# A nanobody against a bacterial plasmid stabilization protein

The surface considered here, on a bacterial plasmid stabilization protein, is built from helices and a short stretch of strand. It presents both aliphatic side chains and polar ones, several of them acidic. The binder is a nanobody of 126 residues.

Target sequence: MNIRLLEPAQTELDGAIEWYASQAPGLGQAFLLETLKTLKLISQFPNAWHPLSPTLRRCRLNRFPYSIIYSADESDLLVIAVAHQHRKPQYWKNRVQAR

Starting nanobody: QVQLVESGGGLVQAGDSLRLSCAASGRTFSIHSMAWFRQAPGKEREFVAAITLSSGRTYYADSVRGRFTISKDNAKNTVNLRMNSLKSEDTAIYYCAASTTRNISLIFDPEAYDYWGQGTQVTVSS

Predicted structure:
Amino acid sequence: MNIRLLEPAQTELDGAIEWYASQAPGLGQAFLLETLKTLKLISQFPNAWHPLSPTLRRCRLNRFPYSIIYSADESDLLVIAVAHQHRKPQYWKNRVQAR
Amino acid sequence: QVQLVESGGGLVQAGDSLRLSCAASGRTFSIHSMAWFRQAPGKEREFVAAITLSSGRTYYADSVRGRFTISKDNAKNTVNLRMNSLKSEDTAIYYCAASTTRNISLIFDPEAYDYWGQGTQVTVSS
């Protein structure tokens, strides 16, 4: 399964890594590694996580107050957001557009 | 175009230290991260350490954390790997690599690195 991040999701991931790296040595890498582990779990079990809509799901990180908002089909995992729990609910809603 | 040249490899005894250097030349403004990978005979190339050039954030494989230190010298476009407390398991060809992607989720993935040096041999005898 191919993992892709929308540009805003990539920006969120990068920003979180930099923020945690500024807080303690090694913490930015710990956030990245847990994010990658979570994406791997999503790839293995794409339908196991909390549904948000017919096409969107949420998977929480264990050690950080973040969730992966994603859409998956048989070949692709698309990360819509790397969302902090204190952000406005569904602030990423407009990133997914109907044609 | 970017060229990467490693130096500093050699034969050392277990417990010794060694410093590798990687000099980058060419269109270096396009590089966002640099890394060291290594490959032992019969094994896959594995991640060792990386540094982001703008922020200076560092990343390490678990097997080298606490023993190896990656650093950059902005004035010389050089990235260094100081390897302390070397073990026989550290024996490998060490490759410098550079990536033009800003996507940090790929920092451990050798496929995300666009430019590679020729490698320098590090041999640690017991």

All structures and binding effects described here are computed, and none has been measured. Residues are numbered sequentially along each chain, without an antibody numbering scheme. Every swap is made in the binder, and each variant is compared with the reference, the best design up to that point. The first reference is the starting nanobody, which cannot be placed reliably on the target.

## The CDR2 and CDR3 loops

The first variant carries S55P in CDR2, and predicted binding is essentially unchanged. Proline restricts the backbone, but the binder's position remains uncertain, so no contact can be assigned to either residue. S55 stays.

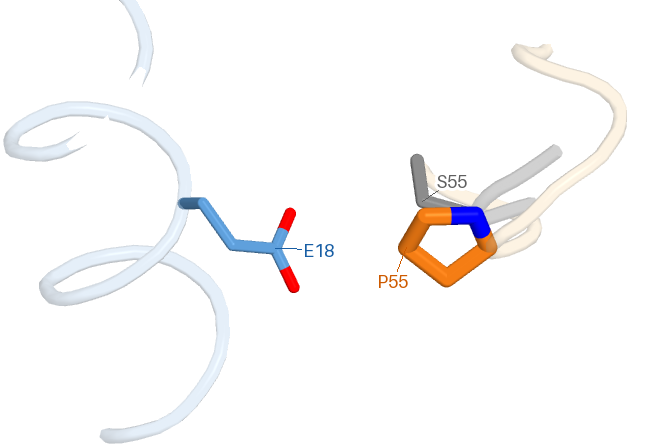
The S55P swap near target E18, with the old side chain in gray, the new one in orange and target residues in blue. In every panel, a dashed line is a polar contact in that particular model; the discussion ignores those that don't recur across predictions.

With N103H and S105D together in CDR3, predicted affinity decreases. The pair adds an imidazole ring and a negative charge to the loop. Without a dependable model of the complex, the loss has no structural explanation, and both swaps are dropped.

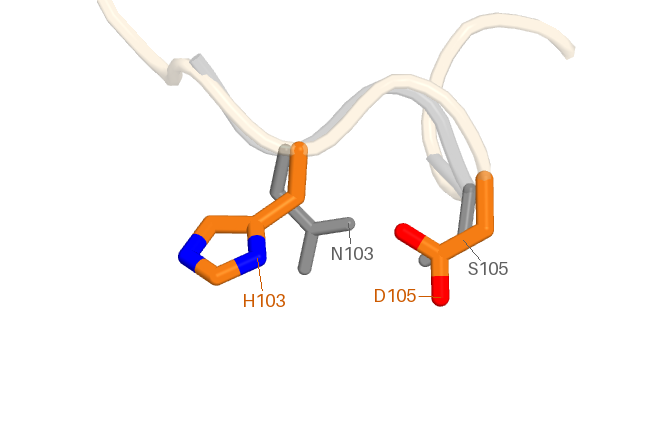
N103H and S105D, with the old binder laid onto the new pose and no target residue close enough to be drawn.

Y59T, in CDR2, reduces predicted binding. A large aromatic side chain gives way to a small polar one, but the binding mode is still too uncertain to show what is lost. The reference keeps Y59.

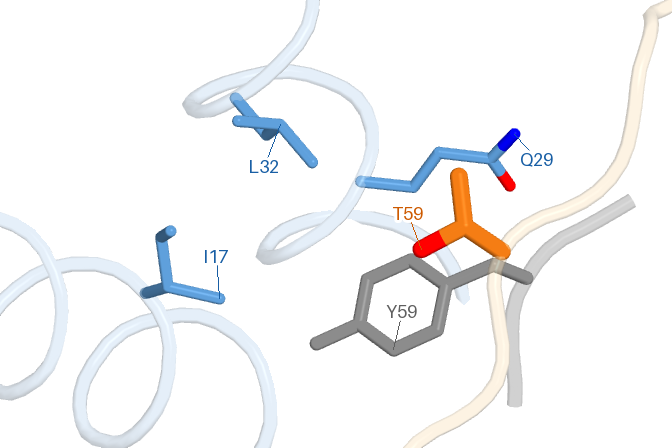
Y59T beside target I17, Q29 and L32.

The next variant combines S105I and L106R in CDR3, and predicted affinity increases greatly. The complex now has a well-defined arrangement. I105 lies against target I3 and L5 on the strand and L36 and L39 on a helix, a hydrophobic patch well suited to a branched hydrocarbon. R106 makes no lasting contact with the target. Burial of the isoleucine is the likelier cause, although the swaps are not tested separately. This variant becomes the reference.

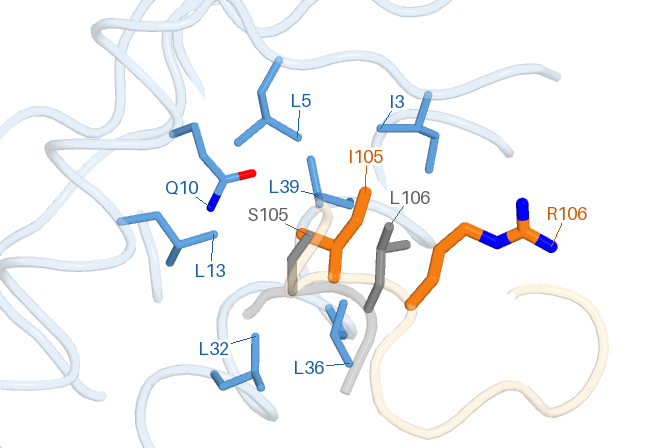
S105I and L106R, with target residues including I3, L5, L36 and L39.

When T52V in CDR2 is paired with I104T in CDR3, predicted binding is improved. Neither residue at position 52 engages the target consistently. I104 rests on target L13, I17 and L32, whereas T104 keeps L32 and forms a hydrogen bond to D14. Binder R57 also comes to lie against I17. Threonine, with both a methyl and a hydroxyl, plausibly suits this border between nonpolar and acidic surface, but the gain belongs to the pair. Both swaps are carried forward.

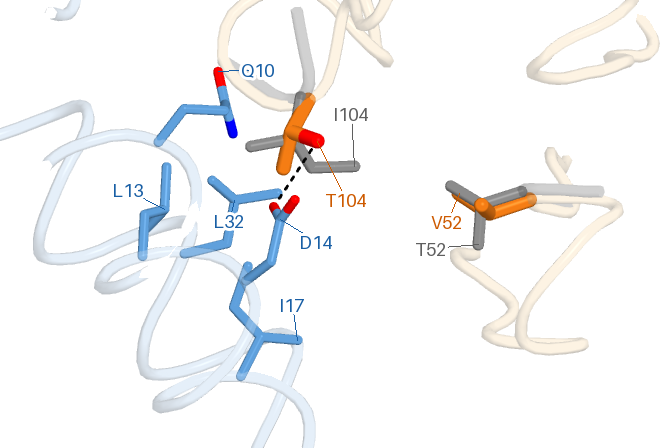
I104T and T52V, with target Q10, L13, D14, I17 and L32.

## CDR3 against the target helices

Predicted affinity decreases with F108L in CDR3. The phenylalanine ring spreads across target Q29, L32, L33 and L36, while leucine only grazes L33 and L36. Hydrophobicity alone seems insufficient here, since the smaller side chain covers less of the helix. F108 is retained.

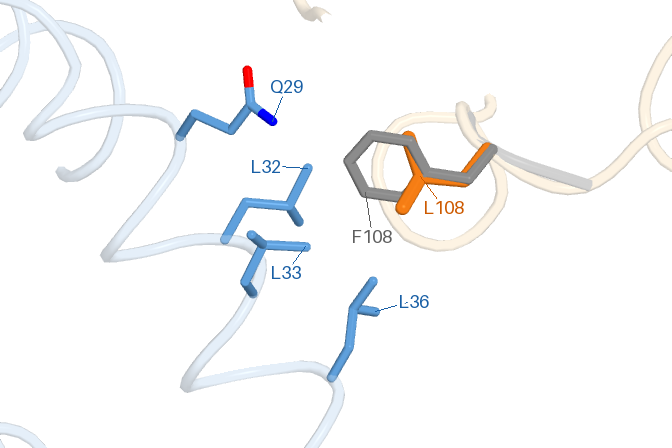
F108L facing target Q29, L32, L33 and L36.

Making R102T and F108W together in CDR3 sharply reduces predicted binding. In the reference, R102 forms salt bridges with target E7 and D14 and leans on Q10, while F108 covers the leucine-rich helix. The variant can no longer be positioned with confidence. Loss of the charge, the bulk of tryptophan or both could be responsible, and neither swap is kept.

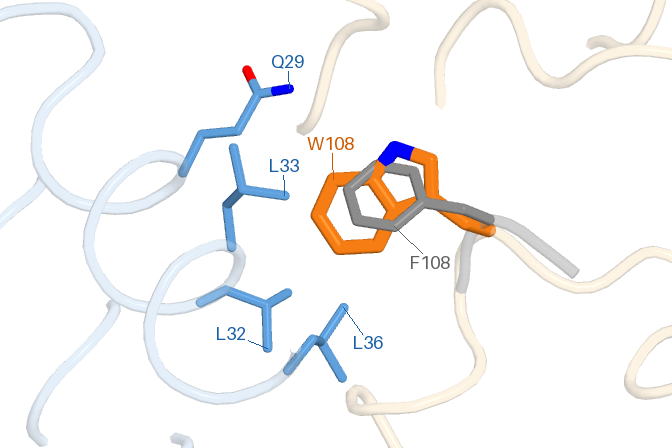
F108W with target Q29, L32, L33 and L36.

## The surface around target E18

R57K in CDR2 brings a large decrease in predicted affinity. Arginine runs along target I17, E18 and A21 and makes a salt bridge with E18. Lysine has the same charge but hardly reaches E18 and loses the other contacts. Positive charge alone therefore appears not to secure this site, and the reference stands.

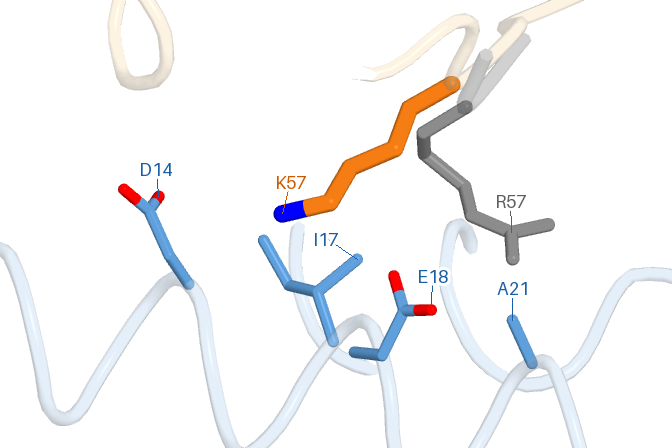
R57K near target D14, I17, E18 and A21.

At the same position, R57V increases predicted affinity. Valine gives up the salt bridge and the contacts with I17 and A21, but it sits against target E18, and binder S55 now does so too. The ion pair is evidently dispensable. A compact side chain may let CDR2 settle against the helix in a way that flexible lysine does not, though the contacts do not fully explain the ranking. This variant is the new reference.

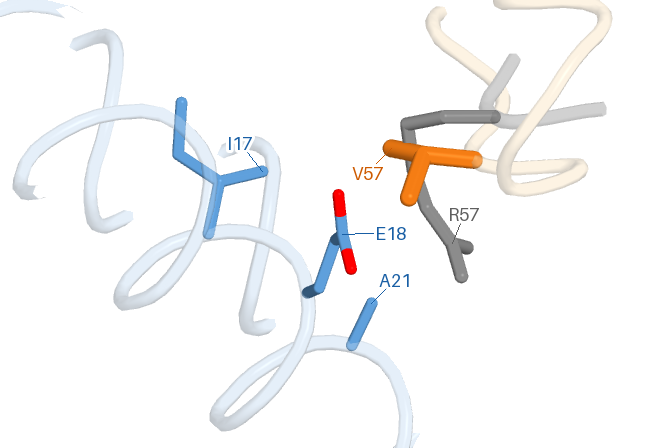
R57V near target I17, E18 and A21.

## CDR2 and CDR3 across the shared face

For S55R in CDR2 with I105T in CDR3, predicted binding is reduced. R55 keeps the serine's contact with target E18 and adds a salt bridge. Meanwhile I105, which in this reference covers target I3, L5 and L36, becomes a threonine that misses I3. Binder T104 also loses a contact it has acquired with L13. Poorer hydrophobic packing probably outweighs any benefit from the ion pair, but the effects cannot be separated. Both swaps are discarded.

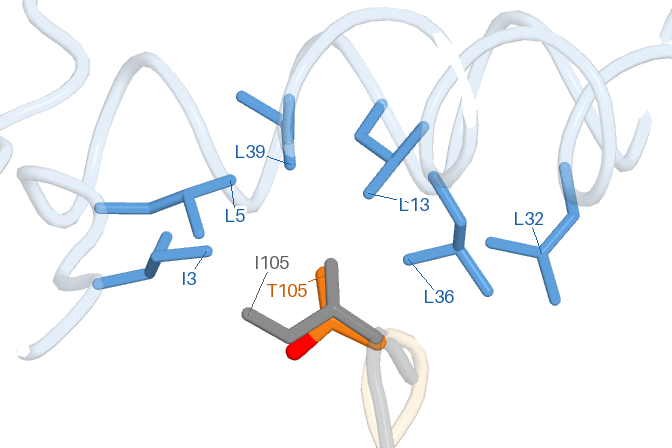
I105T, with target residues including I3, L5, L36 and L39.

Y59T returns, now alongside R102Y, and predicted affinity decreases. Y59 lies across target Q29 and L32, whereas threonine reaches only Q29. Y102 contacts Q10 and D14 and hydrogen bonds to D14, but a neutral side chain cannot reproduce the arginine's salt bridges with E7 and D14. Elsewhere, binder T104 loses its hydrogen bond to Q10 and its contact with L13, and F108 leaves Q29. Either swap could contribute, and the reference is kept.

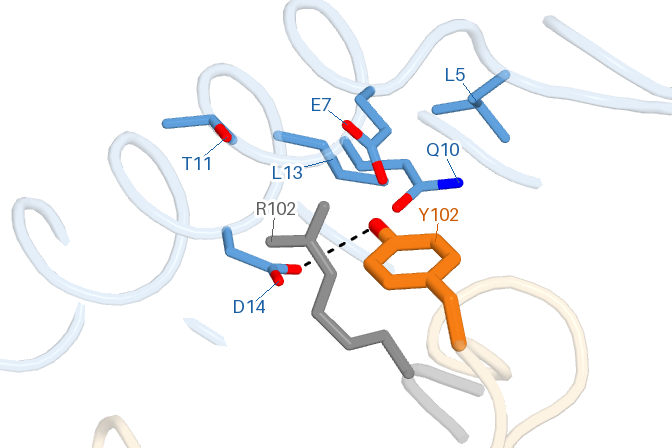
R102Y, with target residues including E7, Q10 and D14.

A variant with Y59S and F108Y shows greatly reduced predicted binding. S59 merely brushes target L32, and Y108 retains only L36 from the surface that phenylalanine covers. Binder V57 shifts from E18 to G28 and Q29. The backbone hydrogen bond from framework residue Y60 to target Q29 disappears, as does the salt bridge from R102 to D14. Such scattered changes suggest that the binder has shifted as a whole. The pair is rejected.

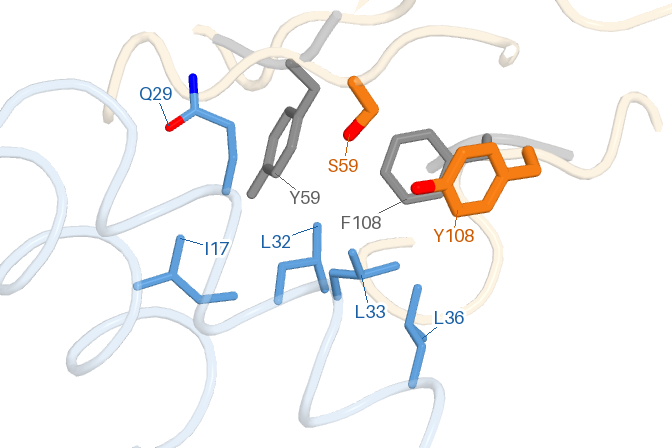
F108Y and Y59S, with target I17, Q29, L32, L33 and L36.

## Side chains along the helical surface

S55G leaves predicted binding about the same. Serine rests on target E18, and glycine scarcely meets it, which suggests that this contact contributes little. The reference keeps its serine.

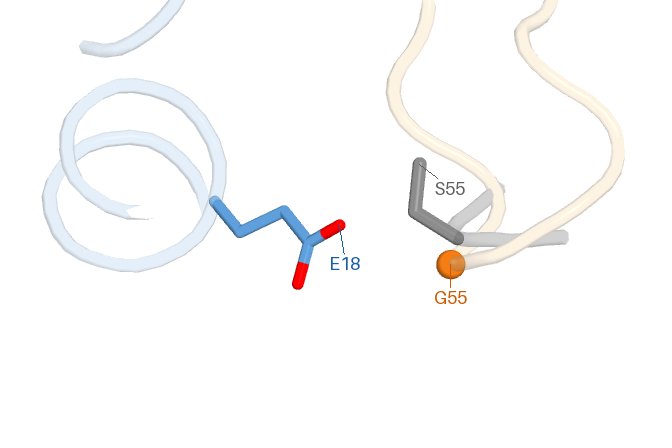
S55G beside target E18.

With F108Y alone, predicted affinity is essentially unchanged. Tyrosine holds on to target L33 and L36 and hydrogen bonds to Q29, perhaps compensating for the lost contact with L32. Because this swap is tolerated by itself, the large loss in the earlier pair points to Y59S, alone or in combination with it. F108 remains in place.

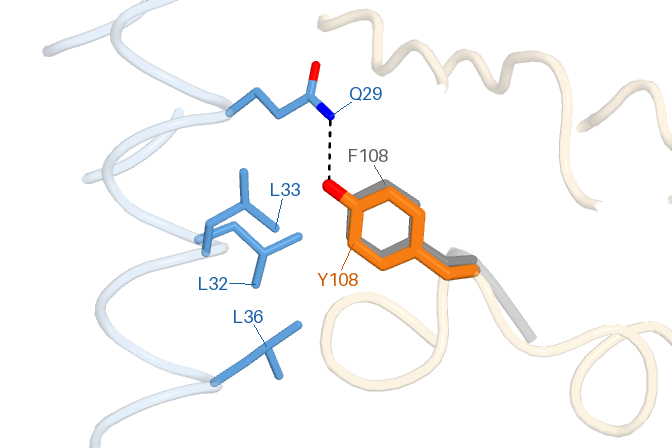
F108Y facing target Q29, L32, L33 and L36.

In CDR1, H32Y makes no clear difference to predicted binding. Histidine has no persistent contact with the target, and the longer tyrosine only skims D14. The position appears peripheral, and the swap is not adopted.

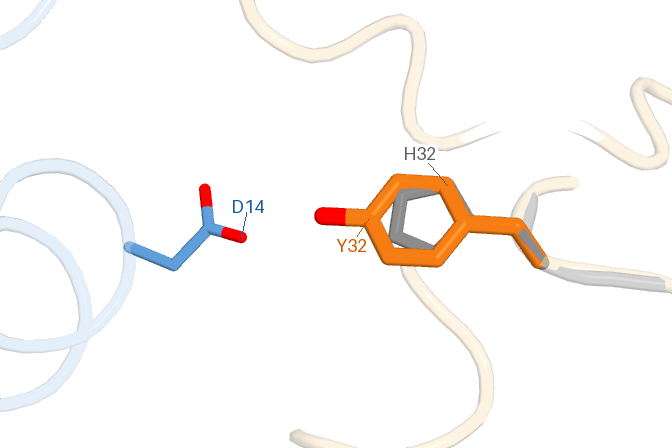
H32Y near target D14.

## The contacts around target L32

Predicted affinity decreases steeply when Y59S is combined with I105S. Again S59 keeps only a faint contact with target L32. S105 touches L5 and hydrogen bonds to Q10, but gives up I3 and L36. Binder S55 and V57 leave E18, V57 moves to G28 and Q29, T104 picks up I17, and the Y60 backbone bond to Q29 breaks. Much of this rearrangement also occurs in the other Y59S variant, suggesting that the tyrosine ring holds CDR2 in register. Neither serine is carried forward.

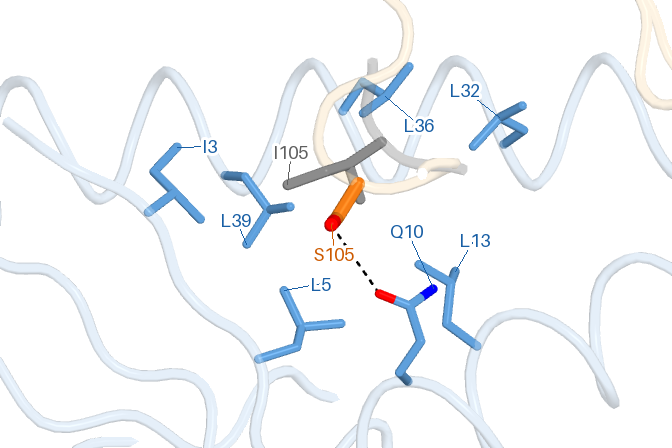
I105S, with target residues including I3, L5, Q10 and L36.

Y59R together with T104G greatly reduces predicted binding. In the reference, Y59 covers target Q29 and L32, while T104 hydrogen bonds to Q10 and D14 and nestles against L13 and L32. The variant has no reliable placement. Arginine brings charge near a leucine, and glycine removes a side chain and may loosen CDR3, so either could be at fault. The reference stands.

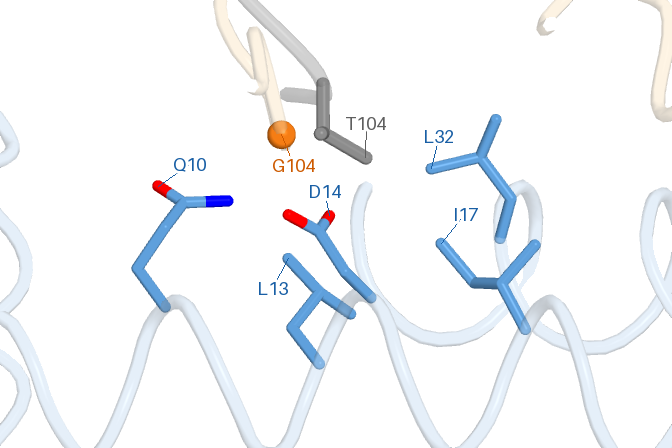
T104G, with target Q10, L13, D14, I17 and L32.

## What the target asks of a binder

The best design overall is the reference established by R57V. It carries T52V, R57V, I104T, S105I and L106R. Its predicted binding is greatly improved over the start, and its interface is modelled with confidence.

Final nanobody: QVQLVESGGGLVQAGDSLRLSCAASGRTFSIHSMAWFRQAPGKEREFVAAIVLSSGVTYYADSVRGRFTISKDNAKNTVNLRMNSLKSEDTAIYYCAASTTRNTIRIFDPEAYDYWGQGTQVTVSS

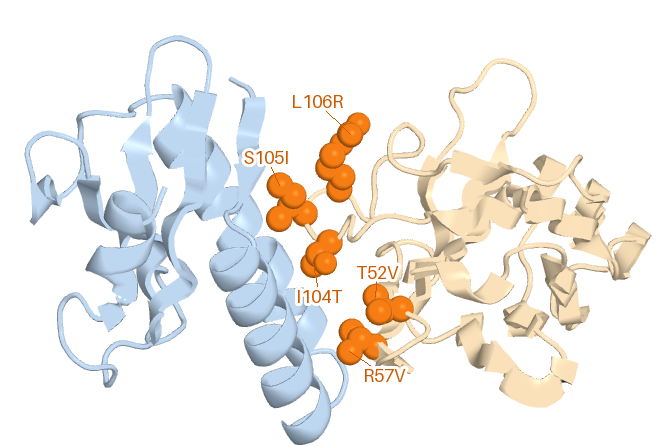
The final complex, with the target in pale blue, the binder in pale orange and the side chains that differ from the start as orange spheres.

The predictions favor a hydrophobic center supplied by CDR3: isoleucine at binder position 105 against target I3, L5 and L36, and phenylalanine or tyrosine at 108 over the helix bearing L33 and L36. At the acidic border, they favor arginine at 102 for target E7 and D14, and threonine at 104 to link polar Q10 and D14 with nonpolar L13 and L32. The evidence for 102, 104 and 105 comes from paired swaps and is less direct.

In CDR2, the models prefer tyrosine at 59 over target Q29 and L32, next to the Y60 backbone hydrogen bond, and compact valine at 57 against E18. Binder positions 32 and 55 appear more permissive. The predictions argue against leucine at 108, lysine at 57, small polar residues at 59 or 105, and removing the charge at 102. They give no reason to trade close packing for a salt bridge to target E18.